# Recognizing an Acidic Helical Face: A Nanobody Against a WIYLD Domain

## The target and its site

The target is a WIYLD domain-containing protein from Mesangiospermae, the main group of flowering plants; the chain used here may be only one domain of it. WIYLD domains are known from certain plant histone methyltransferases.

Target sequence: MIHKITESAMTPNPRVGNAFKAMRALGISEQTVRPVLKKLLKLYDKNWELIEEENYRVLADAIFDNSEDKVGSNCFQ

The binder is a nanobody, a single antibody domain that reads its target mainly through three loops, CDR1, CDR2 and CDR3. Residues in both chains are numbered sequentially along the sequences shown, not by an antibody scheme.

Starting binder: QVQLVESGGGSVQAGGSLRLSCAASGSLSGIRALGWFRQAPGKEREGVAALDRLTDRTYYADSVKGRFTVSLDNAKNTVYLQMNSLKPEDTALYYCAALRLFSSIRFRPEDVAYWGQGTQVTVSA

Predicted complex (target, then binder):
């Protein structure tokens, strides 16, 4: 018996959607999250476990640190 | 796996300068931040400077801000610490560090994935 399964090459990755949902709960738009998430995935060689740890703490921290750049602080907190 | 090798430590008079280098062997894939810690005799290891590879921002301990500069040469996989206006209080073993997890509030020895062996900096009055 031959089973043919066709998946669209454009099928969304559910982990991406989950990241957007977690950030939306913090009031952060998808437009803000998307470029940061893309950079994190590239930097972490697509290791989603590191991004998902502590309810996406790495992603939230990265977005928050970008906001602090506009305030001008370069010291450890 | 990443191996870190420091060089450039030594003895200088107060007010002098040194530049530390840390050559990383292996891939920096998955490394969020590179930076420097130091440990003086009888003290805990403390964060000195960090470069966040995600944002390209640099961060410094209050005690060194304005005097030290961390930088990264991606072509050589080498991180530097330029130390100017050195003080006797800067005397310590300096360690290169690589972190998979980092933020401006999370730069502690416990979060370091890879350490160098350390290089001694001694600053005379």
């Amino acid at each position: 018996m031959i089973h043919k399964i066709t998946e669209s090459a454009m099928t969304p990755n559910p982990r991406v959607g989950n990241a957007f949902k977690a950030m939306r709960a913090l009031g952060i738009s998808e437009q803000t999250v998307r470029p940061v998430l893309k950079k994190l995935l590239k930097l972490y060689d697509k290791n989603w476990e590191l991004i998902e740890e502590e309810n996406y703490r790495v992603l939230a921290d990265a977005i928050f640190d970008n906001s602090e750049d506009k305030v001008g602080s370069n010291c450890f907190q | 796996q990443v191996q870190l090798v420091e060089s450039g430590g030594g003895s200088v008079q107060a007010g002098g300068s040194l530049r530390l280098s840390c050559a990383a062997s292996g891939s920096l894939s998955g490394i969020r931040a590179l930076g420097w810690f130091r440990q003086a005799p009888g003290k805990e290891r403390e964060g000195v400077a960090a470069l966040d590879r995600l944002t390209d921002r640099t961060y410094y301990a209050d005690s060194v801000k304005g005097r030290f500069t961390v930088s990264l040469d991606n072509a050589k996989n080498t991180v530097y610490l330029q130390m100017n206006s050195l003080k006797p209080e800067d005397t310590a073993l300096y360690y290169c560090a690589a972190l998979r997890l980092f933020s401006s509030i999370r730069f502690r020895p416990e979060d370091v994935a890879y350490w160098g062996q350390g290089t001694q900096v001694t600053v005379s009055a």

The starting design faced a helical surface with two characters. Target residues Lys39, Leu40, Leu43, Tyr44 and Ala62 offered a largely greasy patch, while Asp61, Asp65 and Asp69 formed an acidic edge. The target's tail, from Asn74 to Gln77, lay alongside. In CDR2, binder Leu54 sat on the greasy patch and Arg57 paired with target Asp69. Binder Asp52, however, lay close to target Asp65, which carries the same charge. In CDR1, Arg32 rested on target Leu43 and Tyr44. In CDR3, Ser104 bonded to Asp65 and Arg106 paired with target Glu54.

Structures and outcomes alike are computed: they are plausible model predictions that no experiment has checked.

## Trial 1: Arg32Ala, Ser104Gly, Ile105Leu, Arg106Gly

This trial changed one CDR1 residue and three neighbors in CDR3. The set was predicted to be strongly damaging, and the starting design stayed the current lead. Before the change, Arg32 covered target Leu43 and Tyr44, Ser104 hydrogen-bonded to Asp65, Ile105 touched Gln77, and Arg106 formed a salt bridge with Glu54. The model could not place the variant reliably, so no new contacts can be read. A likely reason is the loss of polar and charged groups facing an acidic target, though the four mutations cannot be separated.

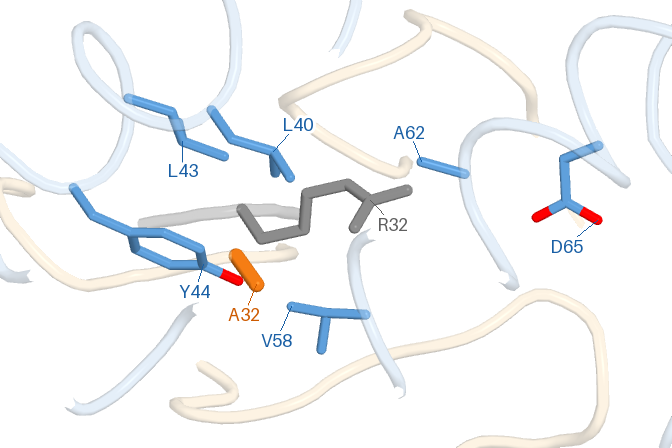
Arg32Ala in CDR1, with target residues Leu43, Tyr44, Ala62 and Asp65 among those drawn; the old side chain is gray, the new one orange and the target blue. Each close-up shows one of several predicted models, with close polar atoms joined by dashes; the text goes by what most predictions agree on, which may be fewer bonds.

## Trial 2: Arg32Ala, Ser103Pro, Phe107Val

Arg32Ala appeared again, now with two CDR3 mutations. The combination ranked far worse than the current lead, which was kept. Ser103 had rested on target Asp61 and Phe107 on target Phe76, in the tail. The variant's placement was too uncertain to show what replaced them. Proline restricts a loop's backbone and valine is smaller than phenylalanine, so either may have contributed, but the trial does not say which.

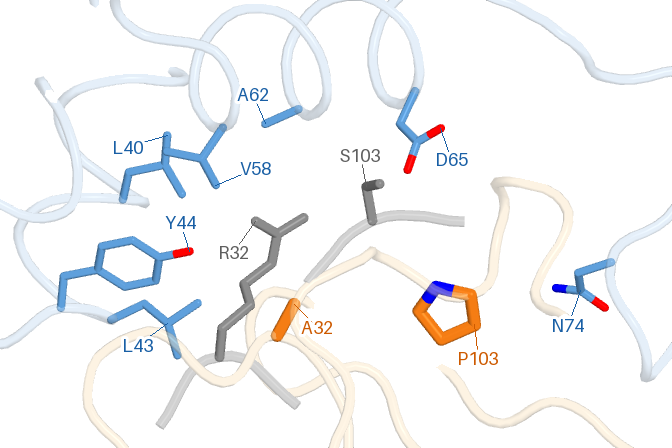
Arg32Ala and Ser103Pro, with target residues Leu43, Tyr44, Asp65 and Asn74 among those drawn.

## Trial 3: Leu54Lys, Arg57Ser, Ile105Ser

Two CDR2 residues and one CDR3 residue changed here. By the score the variant was far inferior, and the current lead did not change. Leu54 had been the main greasy contact, touching target Lys39, Leu40, Leu43 and Ala62. Arg57 had both touched and paired with Asp69, and Ile105 had met Gln77. No trustworthy arrangement emerged for the variant. The plainest inference is that a charged lysine suits a greasy patch poorly, although the loss of Arg57's charge could matter as much.

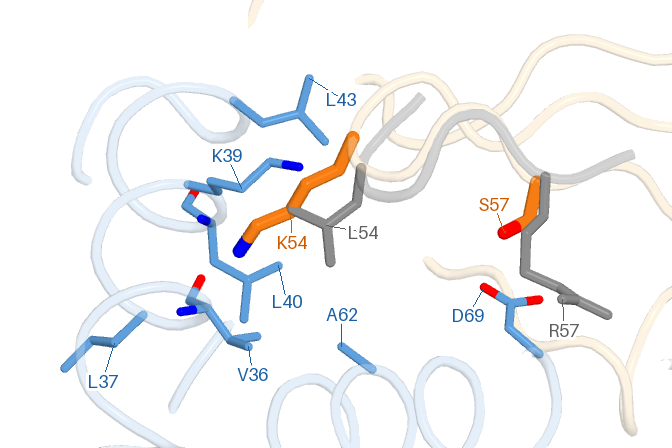
Leu54Lys and Arg57Ser laid onto the earlier design's pose, near target residues Lys39, Leu40, Leu43, Ala62 and Asp69.

## Trial 4: Arg32Ala, Arg53Leu, Leu101Val, Ile105Leu

These mutations spanned all three CDRs. Together they were expected to reduce affinity greatly, so the current lead stood. Arg32 and Arg53 had both lain against target Leu43, and Arg32 also against Tyr44. Leu101 had made only marginal contact with Tyr44, Leu50, Glu53 and Val58. The variant had no well-defined position on the target. Two positive charges were removed at once, which may have weakened attraction to the acidic surface, but the contacts do not settle the matter.

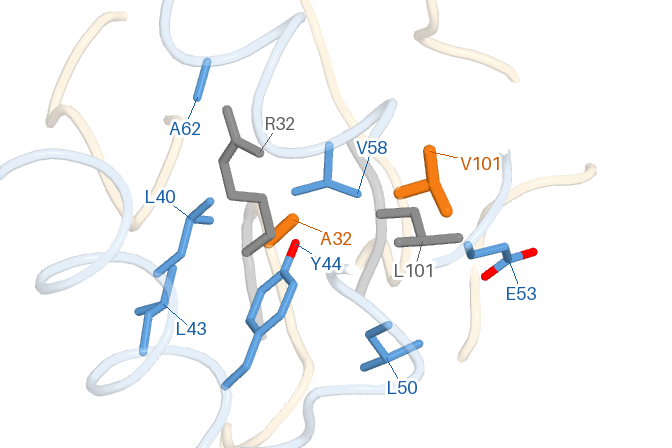
Arg32Ala and Leu101Val laid onto the earlier design's pose, near target residues Leu43, Tyr44, Leu50 and Val58.

## Trial 5: Thr58Gly, Tyr59Phe, Phe102Leu, Arg106Tyr

Two adjacent residues at the end of CDR2 changed along with two in CDR3. The variant ranked worse than the current lead, though not by the wide margin of the trials before it, and was not carried forward. Tyr59 had touched target Asn74 and Phe76, Phe102 had also met Phe76, and Arg106 had paired with Glu54. Thr58 had only grazed Asn74. The model gave no firm position for the variant. Losing the charge at Arg106 is one possible cause among four mutations.

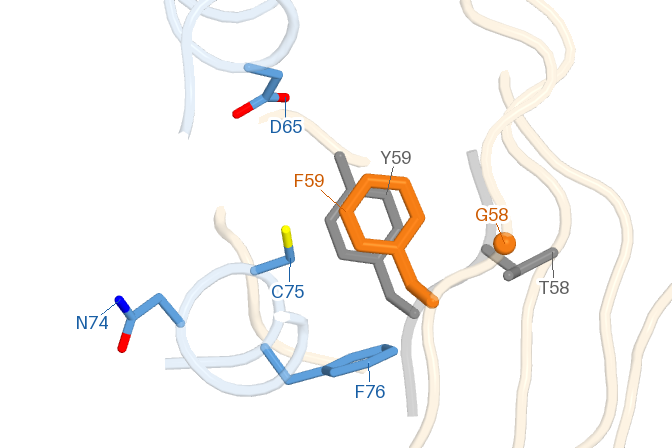
Thr58Gly and Tyr59Phe, beside target residues Asp65, Asn74, Cys75 and Phe76.

## Trial 6: Leu54Ile, Ser103Gly

This pair placed a differently branched greasy residue in CDR2 and the smallest residue in CDR3. It was predicted to be beneficial and became the current lead, so both mutations were carried forward. The binder shifted on its target. Ile54 kept contact with target Leu40 and Ala62 but gave up Lys39 and Leu43, while Gly103 only grazed Arg57 and Asp61. Elsewhere, binder Ser29 now lay against Tyr44 and hydrogen-bonded to Asp45, and Thr55 reached Asn66. Tyr59 lost Asn74, and Tyr60 lost its backbone bonds to Asn74 and Phe76. The gain may reflect the shift as a whole; neither mutation can claim it alone.

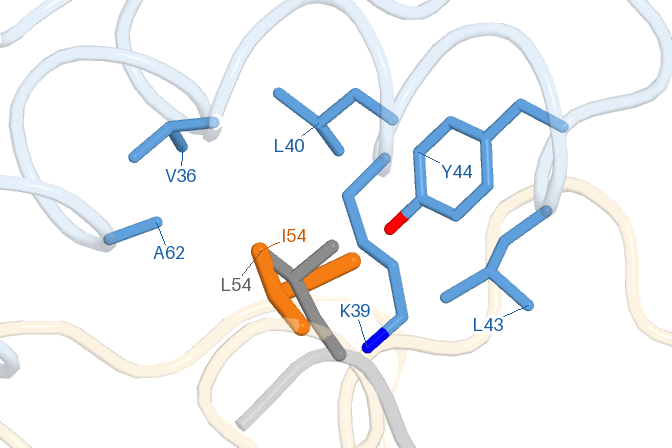
Leu54Ile in CDR2, with target residues Lys39, Leu40, Leu43 and Ala62 among those drawn.

## Trial 7: Arg32Leu, Arg53Leu, Ile54Leu, Ile105Leu

Four positions became leucine, which at position 54 restored the starting residue. The result was predicted to be severely deleterious, and the current lead remained. In the shifted pose, Arg32 had touched target Ala62 and formed a salt bridge with Asp65; Arg53 had lain on Leu43, Ile54 on Leu40 and Ala62, and Ile105 on Cys75. None of these contacts could be traced in the variant, whose position was unresolved. Exchanging two arginines for uncharged leucines next to an acidic surface is a reasonable suspect.

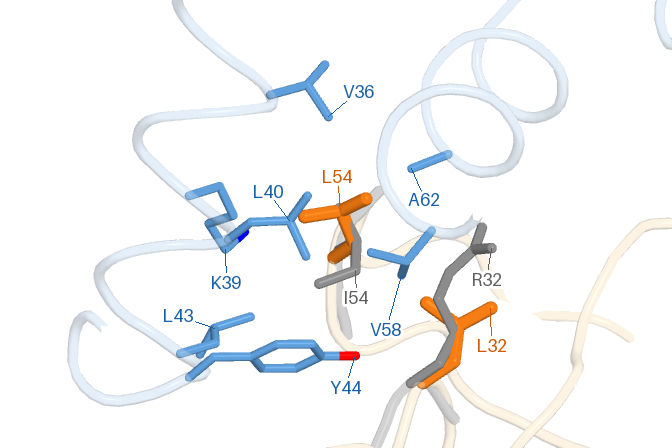
Arg32Leu and Ile54Leu laid onto the earlier design's pose, near target residues Leu40, Leu43, Tyr44 and Ala62.

## Trial 8: Ser27Met, Gly30Ser, Ile31Val, Phe102Leu

Three CDR1 mutations joined one in CDR3. The set ranked far worse and was dropped. The old contacts were all slight: Ser27 near target Asp45, Gly30 near Tyr44 and Leu50, Ile31 near Tyr44, and Phe102 near Asp65. The variant could not be positioned with any certainty. Such weak contacts do not explain so large a predicted loss.

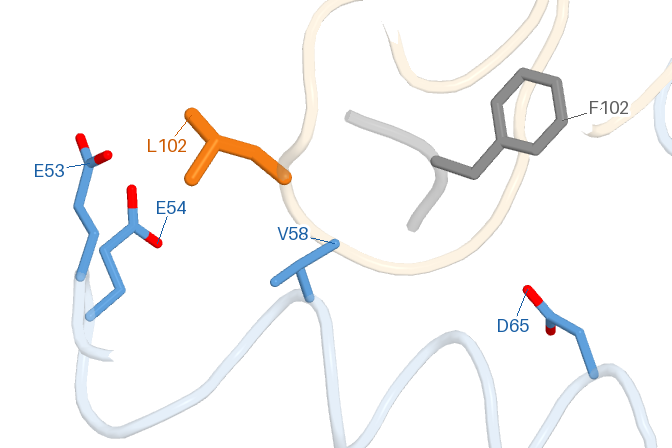
Phe102Leu laid onto the earlier design's pose, near target residues Glu53, Glu54, Val58 and Asp65.

## Trial 9: Ser29Leu, Ser104Tyr

One CDR1 serine became greasy and one CDR3 serine became large and aromatic. By the score, the pair was much inferior to the current lead. Ser29 had been busy: its side chain hydrogen-bonded to the backbone of target Tyr44 and to Asp45, and it also lay against Tyr44. Ser104 had only grazed Asp65. The model lost track of a stable arrangement. Leucine's side chain cannot form hydrogen bonds, which offers a plausible reason, although Tyr104 was not tested apart from it.

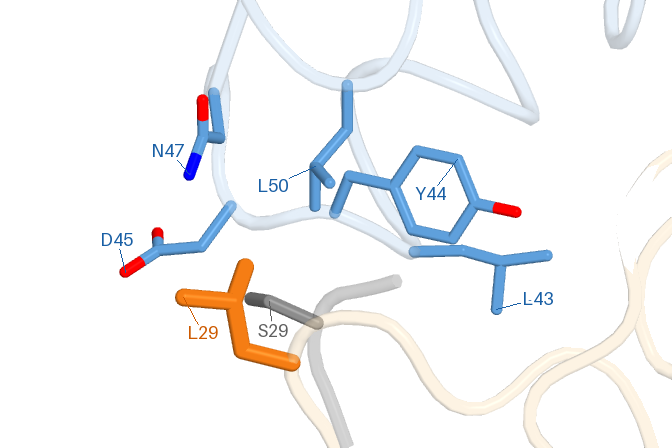
Ser29Leu in CDR1, beside target residues Leu43, Tyr44, Asp45, Asn47 and Leu50.

## Trial 10: Ser29Glu, Leu101Asn, Ile105Phe

Position 29 changed again, this time to an acid, with two CDR3 mutations alongside. The trio was predicted to be highly damaging, so the current lead held. The hydrogen bonds of Ser29 to the Tyr44 backbone and to Asp45 were at stake, as was the contact of Ile105 with target Cys75; Leu101 had no lasting contact to lose. How the variant would sit remained unclear. A negative glutamate near target Asp45 would be expected to meet repulsion.

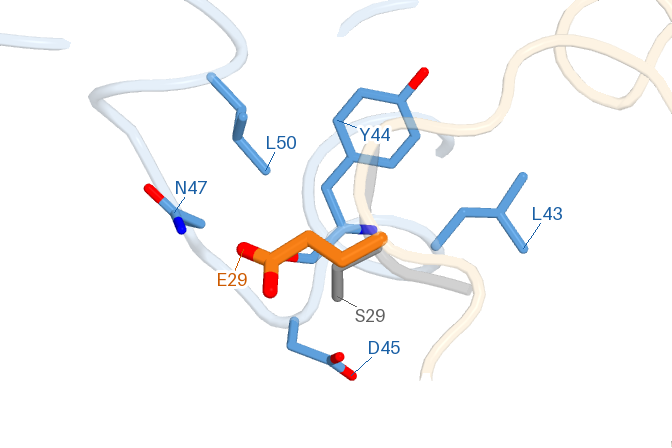
Ser29Glu laid onto the earlier design's pose, near target residues Leu43, Tyr44, Asp45, Asn47 and Leu50.

## Trial 11: Asp56Asn, Arg100Tyr, Phe107Tyr

One CDR2 residue and two in CDR3 were replaced. The variant was expected to show far lower affinity and was set aside. Asp56 had formed a salt bridge with target Lys39, one of the few basic residues at the site. Phe107 had lain against Cys75 and Phe76 and shared a backbone bond with Cys75, while Arg100 had no steady partner. The new interface was too poorly defined to read. Asparagine carries no charge to pair with Lys39, which may account for part of the loss.

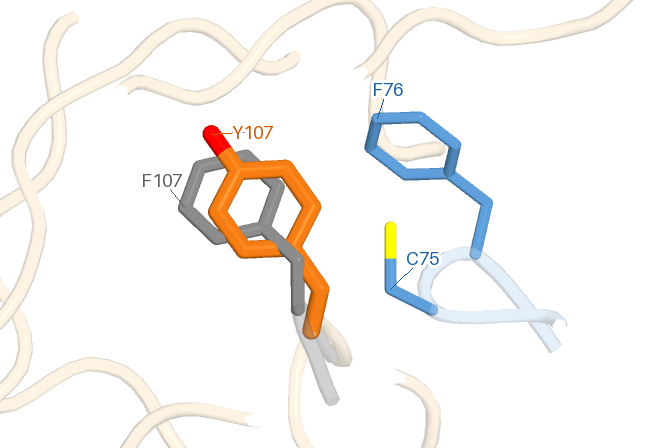
Phe107Tyr laid onto the earlier design's pose, near target residues Cys75 and Phe76.

## Trial 12: Arg32Ala, Asp52Asn, Leu101Val

This trial put one mutation in each CDR. It ranked far better than the current lead and replaced it, with all three mutations carried forward. Arg32 gave up its salt bridge with target Asp65 and its contact with Ala62, leaving Ala32 just within reach of Tyr44 and Val58. Asp52 had crowded Asp65 with a like charge; Asn52 hydrogen-bonded to it instead. Val101 gained a contact with target Arg57. Nearby, Thr55 touched and hydrogen-bonded to Asp65, and the Ile54 backbone bonded to Lys39, while Ile105 lost Cys75. Relief of the repulsion at position 52 is the most natural inference, but the three mutations were not separated.

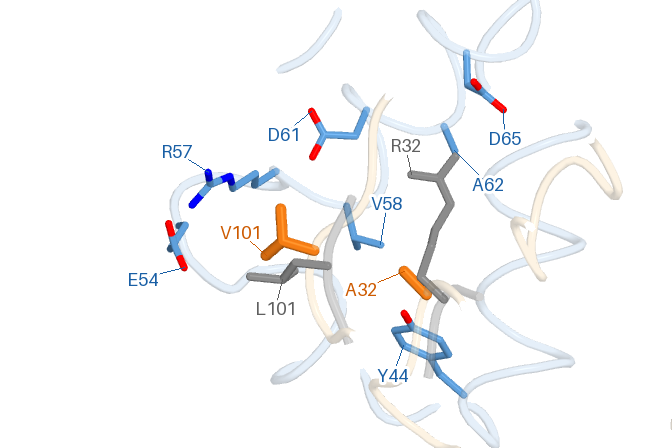
Arg32Ala and Leu101Val, with target residues Tyr44, Arg57, Val58, Ala62 and Asp65 among those drawn.

## Trial 13: Ser29Ala, Ile54Trp, Val101Met

One residue in each CDR changed once more. The combination was predicted to be strongly deleterious, leaving the current lead in place. Ser29 had held the Tyr44 backbone and Asp45, Ile54 had covered target Leu40 and Ala62, and Val101 had touched Arg57. The variant yielded no dependable picture of its contacts. Tryptophan is much larger than isoleucine and may not fit the space at position 54, but the loss of Ser29's hydroxyl is an equally open possibility.

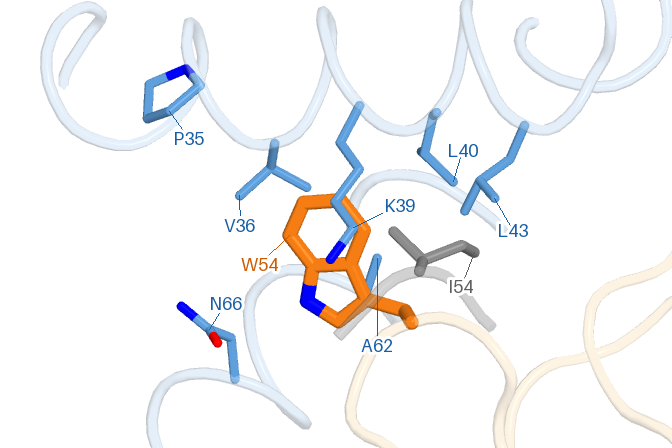
Ile54Trp in CDR2, with target residues Val36, Lys39, Leu40, Leu43 and Ala62 among those drawn.

## Trial 14: Asn52Gln, Tyr59Ser, Arg100Leu, Ile105Phe

Two CDR2 and two CDR3 mutations were combined. The variant ranked far below the current lead. Both Asn52 and Tyr59 had hydrogen-bonded to target Asp65, and Tyr59 had also covered Asp65, Cys75 and Phe76. Arg100 and Ile105 had made only faint contact, with Tyr44 and Cys75. The variant did not settle into a readable position. Serine is far smaller than tyrosine and could not cover the same surface, which may be part of the reason; Gln52 cannot be judged separately.

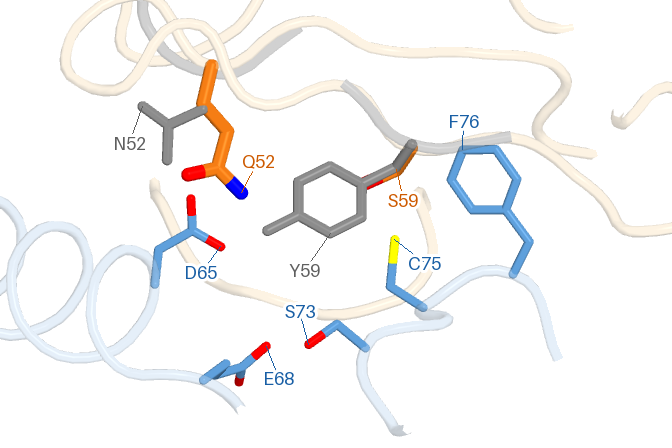
Asn52Gln and Tyr59Ser laid onto the earlier design's pose, near target residues Asp65, Glu68, Cys75 and Phe76.

## Trial 15: Ile31Met, Arg57Tyr, Tyr59Glu

This set changed one CDR1 residue and two in CDR2. It was predicted to be very damaging and was not adopted. Here the variant's contacts could be read. Arg57 had hydrogen-bonded to the backbone of target Asp65, Asn66 and Glu68, and Tyr59 had hydrogen-bonded to Asp65; Tyr57 and Glu59 held no steady contact at all. Asn52 also lost its bond to Asp65, and Phe107 lost Phe76. Met31 grazed Tyr44 much as Ile31 had, and Ser27 gained a bond to Asp45. Replacing a positive charge and adding a negative one beside acidic residues fits the loss.

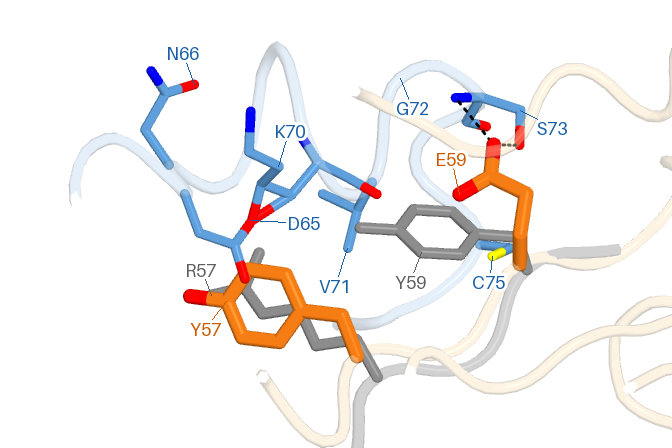
Arg57Tyr and Tyr59Glu, with target residues Asp65, Asn66, Ser73 and Cys75 among those drawn.

## Trial 16: Ile105Leu, Asp111Ser

Both mutations lay in CDR3. They were predicted to be neutral, and the current lead was retained. Ile105 had only grazed target Cys75, and Leu105 held nothing steady; position 111 had no steady contact before or after. Tyr59 lost its contact with Phe76 as well, yet the ranking hardly moved. With so little contact at stake, a near-zero effect is unsurprising.

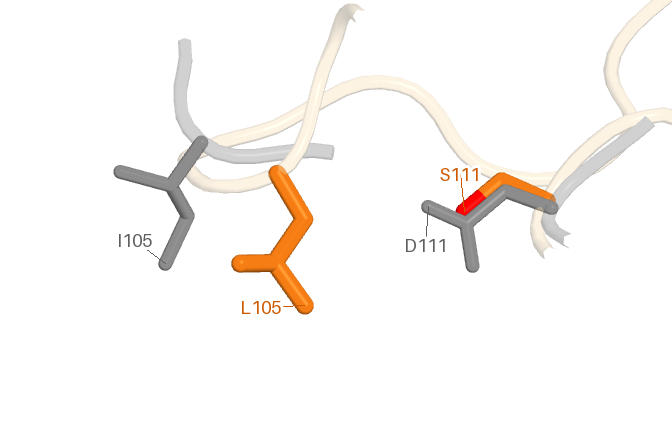
Ile105Leu and Asp111Ser, with the old binder laid onto the new pose and no target residue close enough to be drawn.

## Trial 17: Ile105Leu, Glu110Asp

Leu105 returned, paired with a shorter acid at position 110. The pair was predicted to be tolerated, ranking about level with the current lead, which was kept. Leu105 brushed target Asn74 and Cys75, where Ile105 had brushed Cys75 alone. Neither Glu110 nor Asp110 held a steady contact. Glutamate and aspartate share the same charge, in keeping with the small effect.

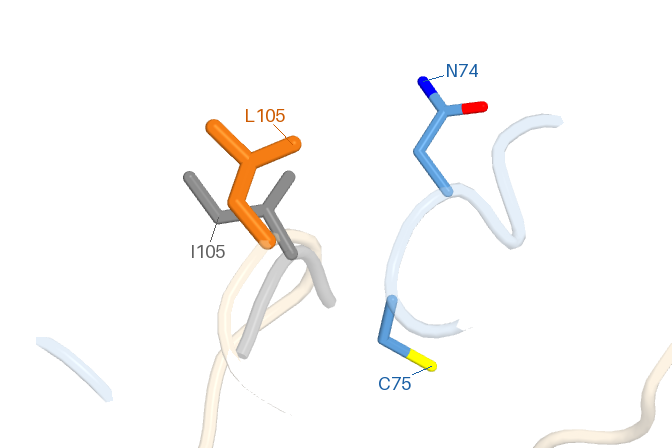
Ile105Leu in CDR3, beside target residues Asn74 and Cys75.

## Trial 18: Arg57Lys, Pro109Leu, Glu110Asp, Asp111Ser

One CDR2 mutation was joined by three consecutive ones late in CDR3. The variant was superior by the score and became the current lead, with all four mutations carried forward. Lys57 still hydrogen-bonded to the backbone of target Asp65 and Asn66, gave up Glu68, and formed a salt bridge with Asp69. Arg106 gained salt bridges with Asp65 and Glu68. Contacts with the tail faded: Tyr59 lost Cys75 and Phe76, and Phe107 lost Phe76. Positions 109 to 111 had no steady contact before or after. Lysine keeps the positive charge this acidic edge favors, but the contacts cannot show how much the other three contributed.

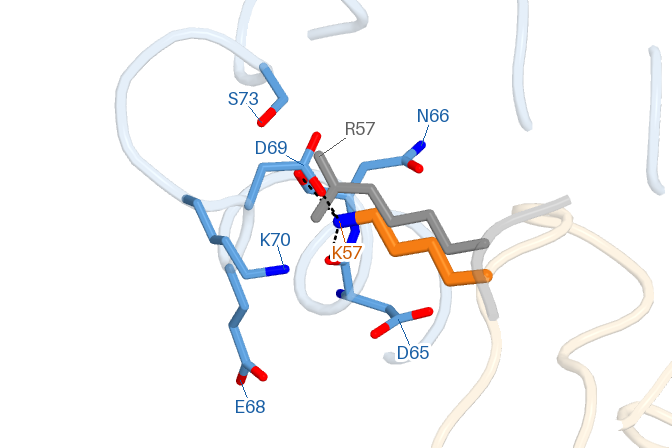
Arg57Lys in CDR2, with target residues Asp65, Asn66, Glu68 and Asp69 among those drawn.

## Trial 19: Ser27Asn, Gly30Arg, Gly103Arg

Two CDR1 mutations and one in CDR3 introduced larger side chains. The trio was predicted to be heavily damaging, and the current lead was unchanged. Ser27 had hydrogen-bonded to target Asp45, Gly30 had lain at the fringe of Tyr44 and Leu50, and Gly103 had just met Asp61. No reliable placement was found for the variant. Since added positive charge might be expected to suit an acidic surface, the bulk of arginine at two glycine positions is the likelier problem.

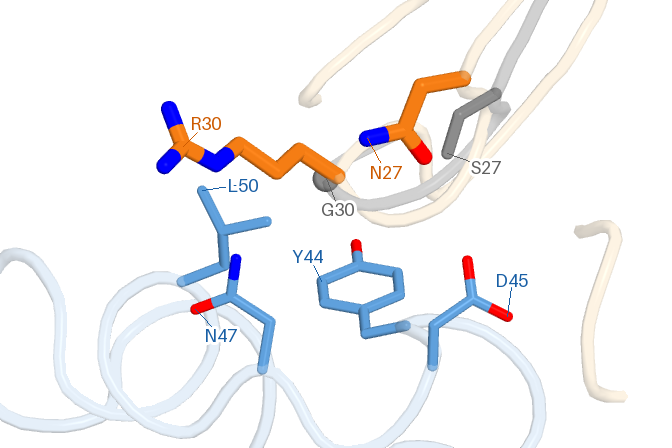
Ser27Asn and Gly30Arg laid onto the earlier design's pose, near target residues Tyr44, Asp45, Asn47 and Leu50.

## The final design

The best design overall was the one from Trial 18. It carries Arg32Ala, Asp52Asn, Leu54Ile, Arg57Lys, Leu101Val, Ser103Gly, Pro109Leu, Glu110Asp and Asp111Ser, and it ranked far better than the starting design.

Final binder: QVQLVESGGGSVQAGGSLRLSCAASGSLSGIAALGWFRQAPGKEREGVAALNRITDKTYYADSVKGRFTVSLDNAKNTVYLQMNSLKPEDTALYYCAALRVFGSIRFRLDSVAYWGQGTQVTVSA

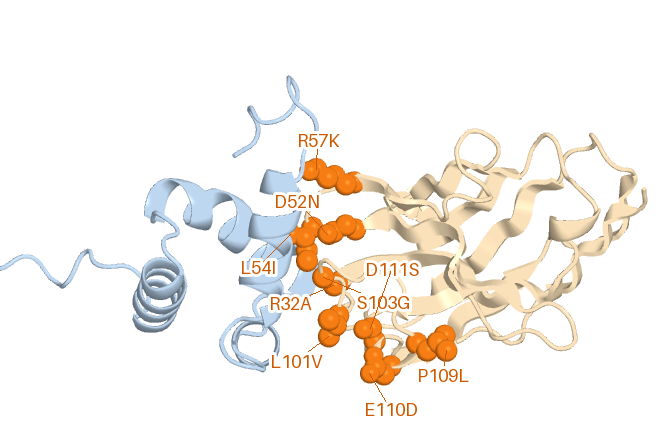
The whole final complex, with the target in pale blue, the binder in pale orange and the side chains that differ from the start as orange spheres.

## What this target wants from a binder

The predictions favor a binder that meets the acidic edge with positive charge and neutral hydrogen-bonding groups. At position 57, lysine and arginine both served, while serine and tyrosine appeared only in failing sets. Position 52 favors asparagine over aspartate beside target Asp65; glutamine failed, but in company. Tyr59 also bonds to Asp65, and none of its replacements, phenylalanine, serine or glutamate, came through. Arg106 ends up paired with Asp65 and Glu68, and its loss featured only in failing sets.

The greasy patch at target Leu40 and Ala62 favors a mid-sized greasy residue at position 54. Isoleucine sits in the best design; leucine worked in the start, whereas lysine and tryptophan fell in failing combinations. Beside it, Asp56 offers the negative charge that target Lys39 can pair with.

In CDR1, small residues look best. Ser29 holds the Tyr44 backbone and Asp45, and leucine, glutamate and alanine all failed there, each with partners. Ala32 shows how much context matters: it appeared in three failing sets, then in a strongly favored one. Gly103 likewise fits where proline and arginine did not.

The things to avoid are extra negative charge near Asp45 or Asp65, bulk at the glycine positions, and wholesale removal of arginines. Contacts with the target's tail seem dispensable, since the best design gave up several of them. Most mutations were tried in groups, so these remain predicted preferences rather than settled rules.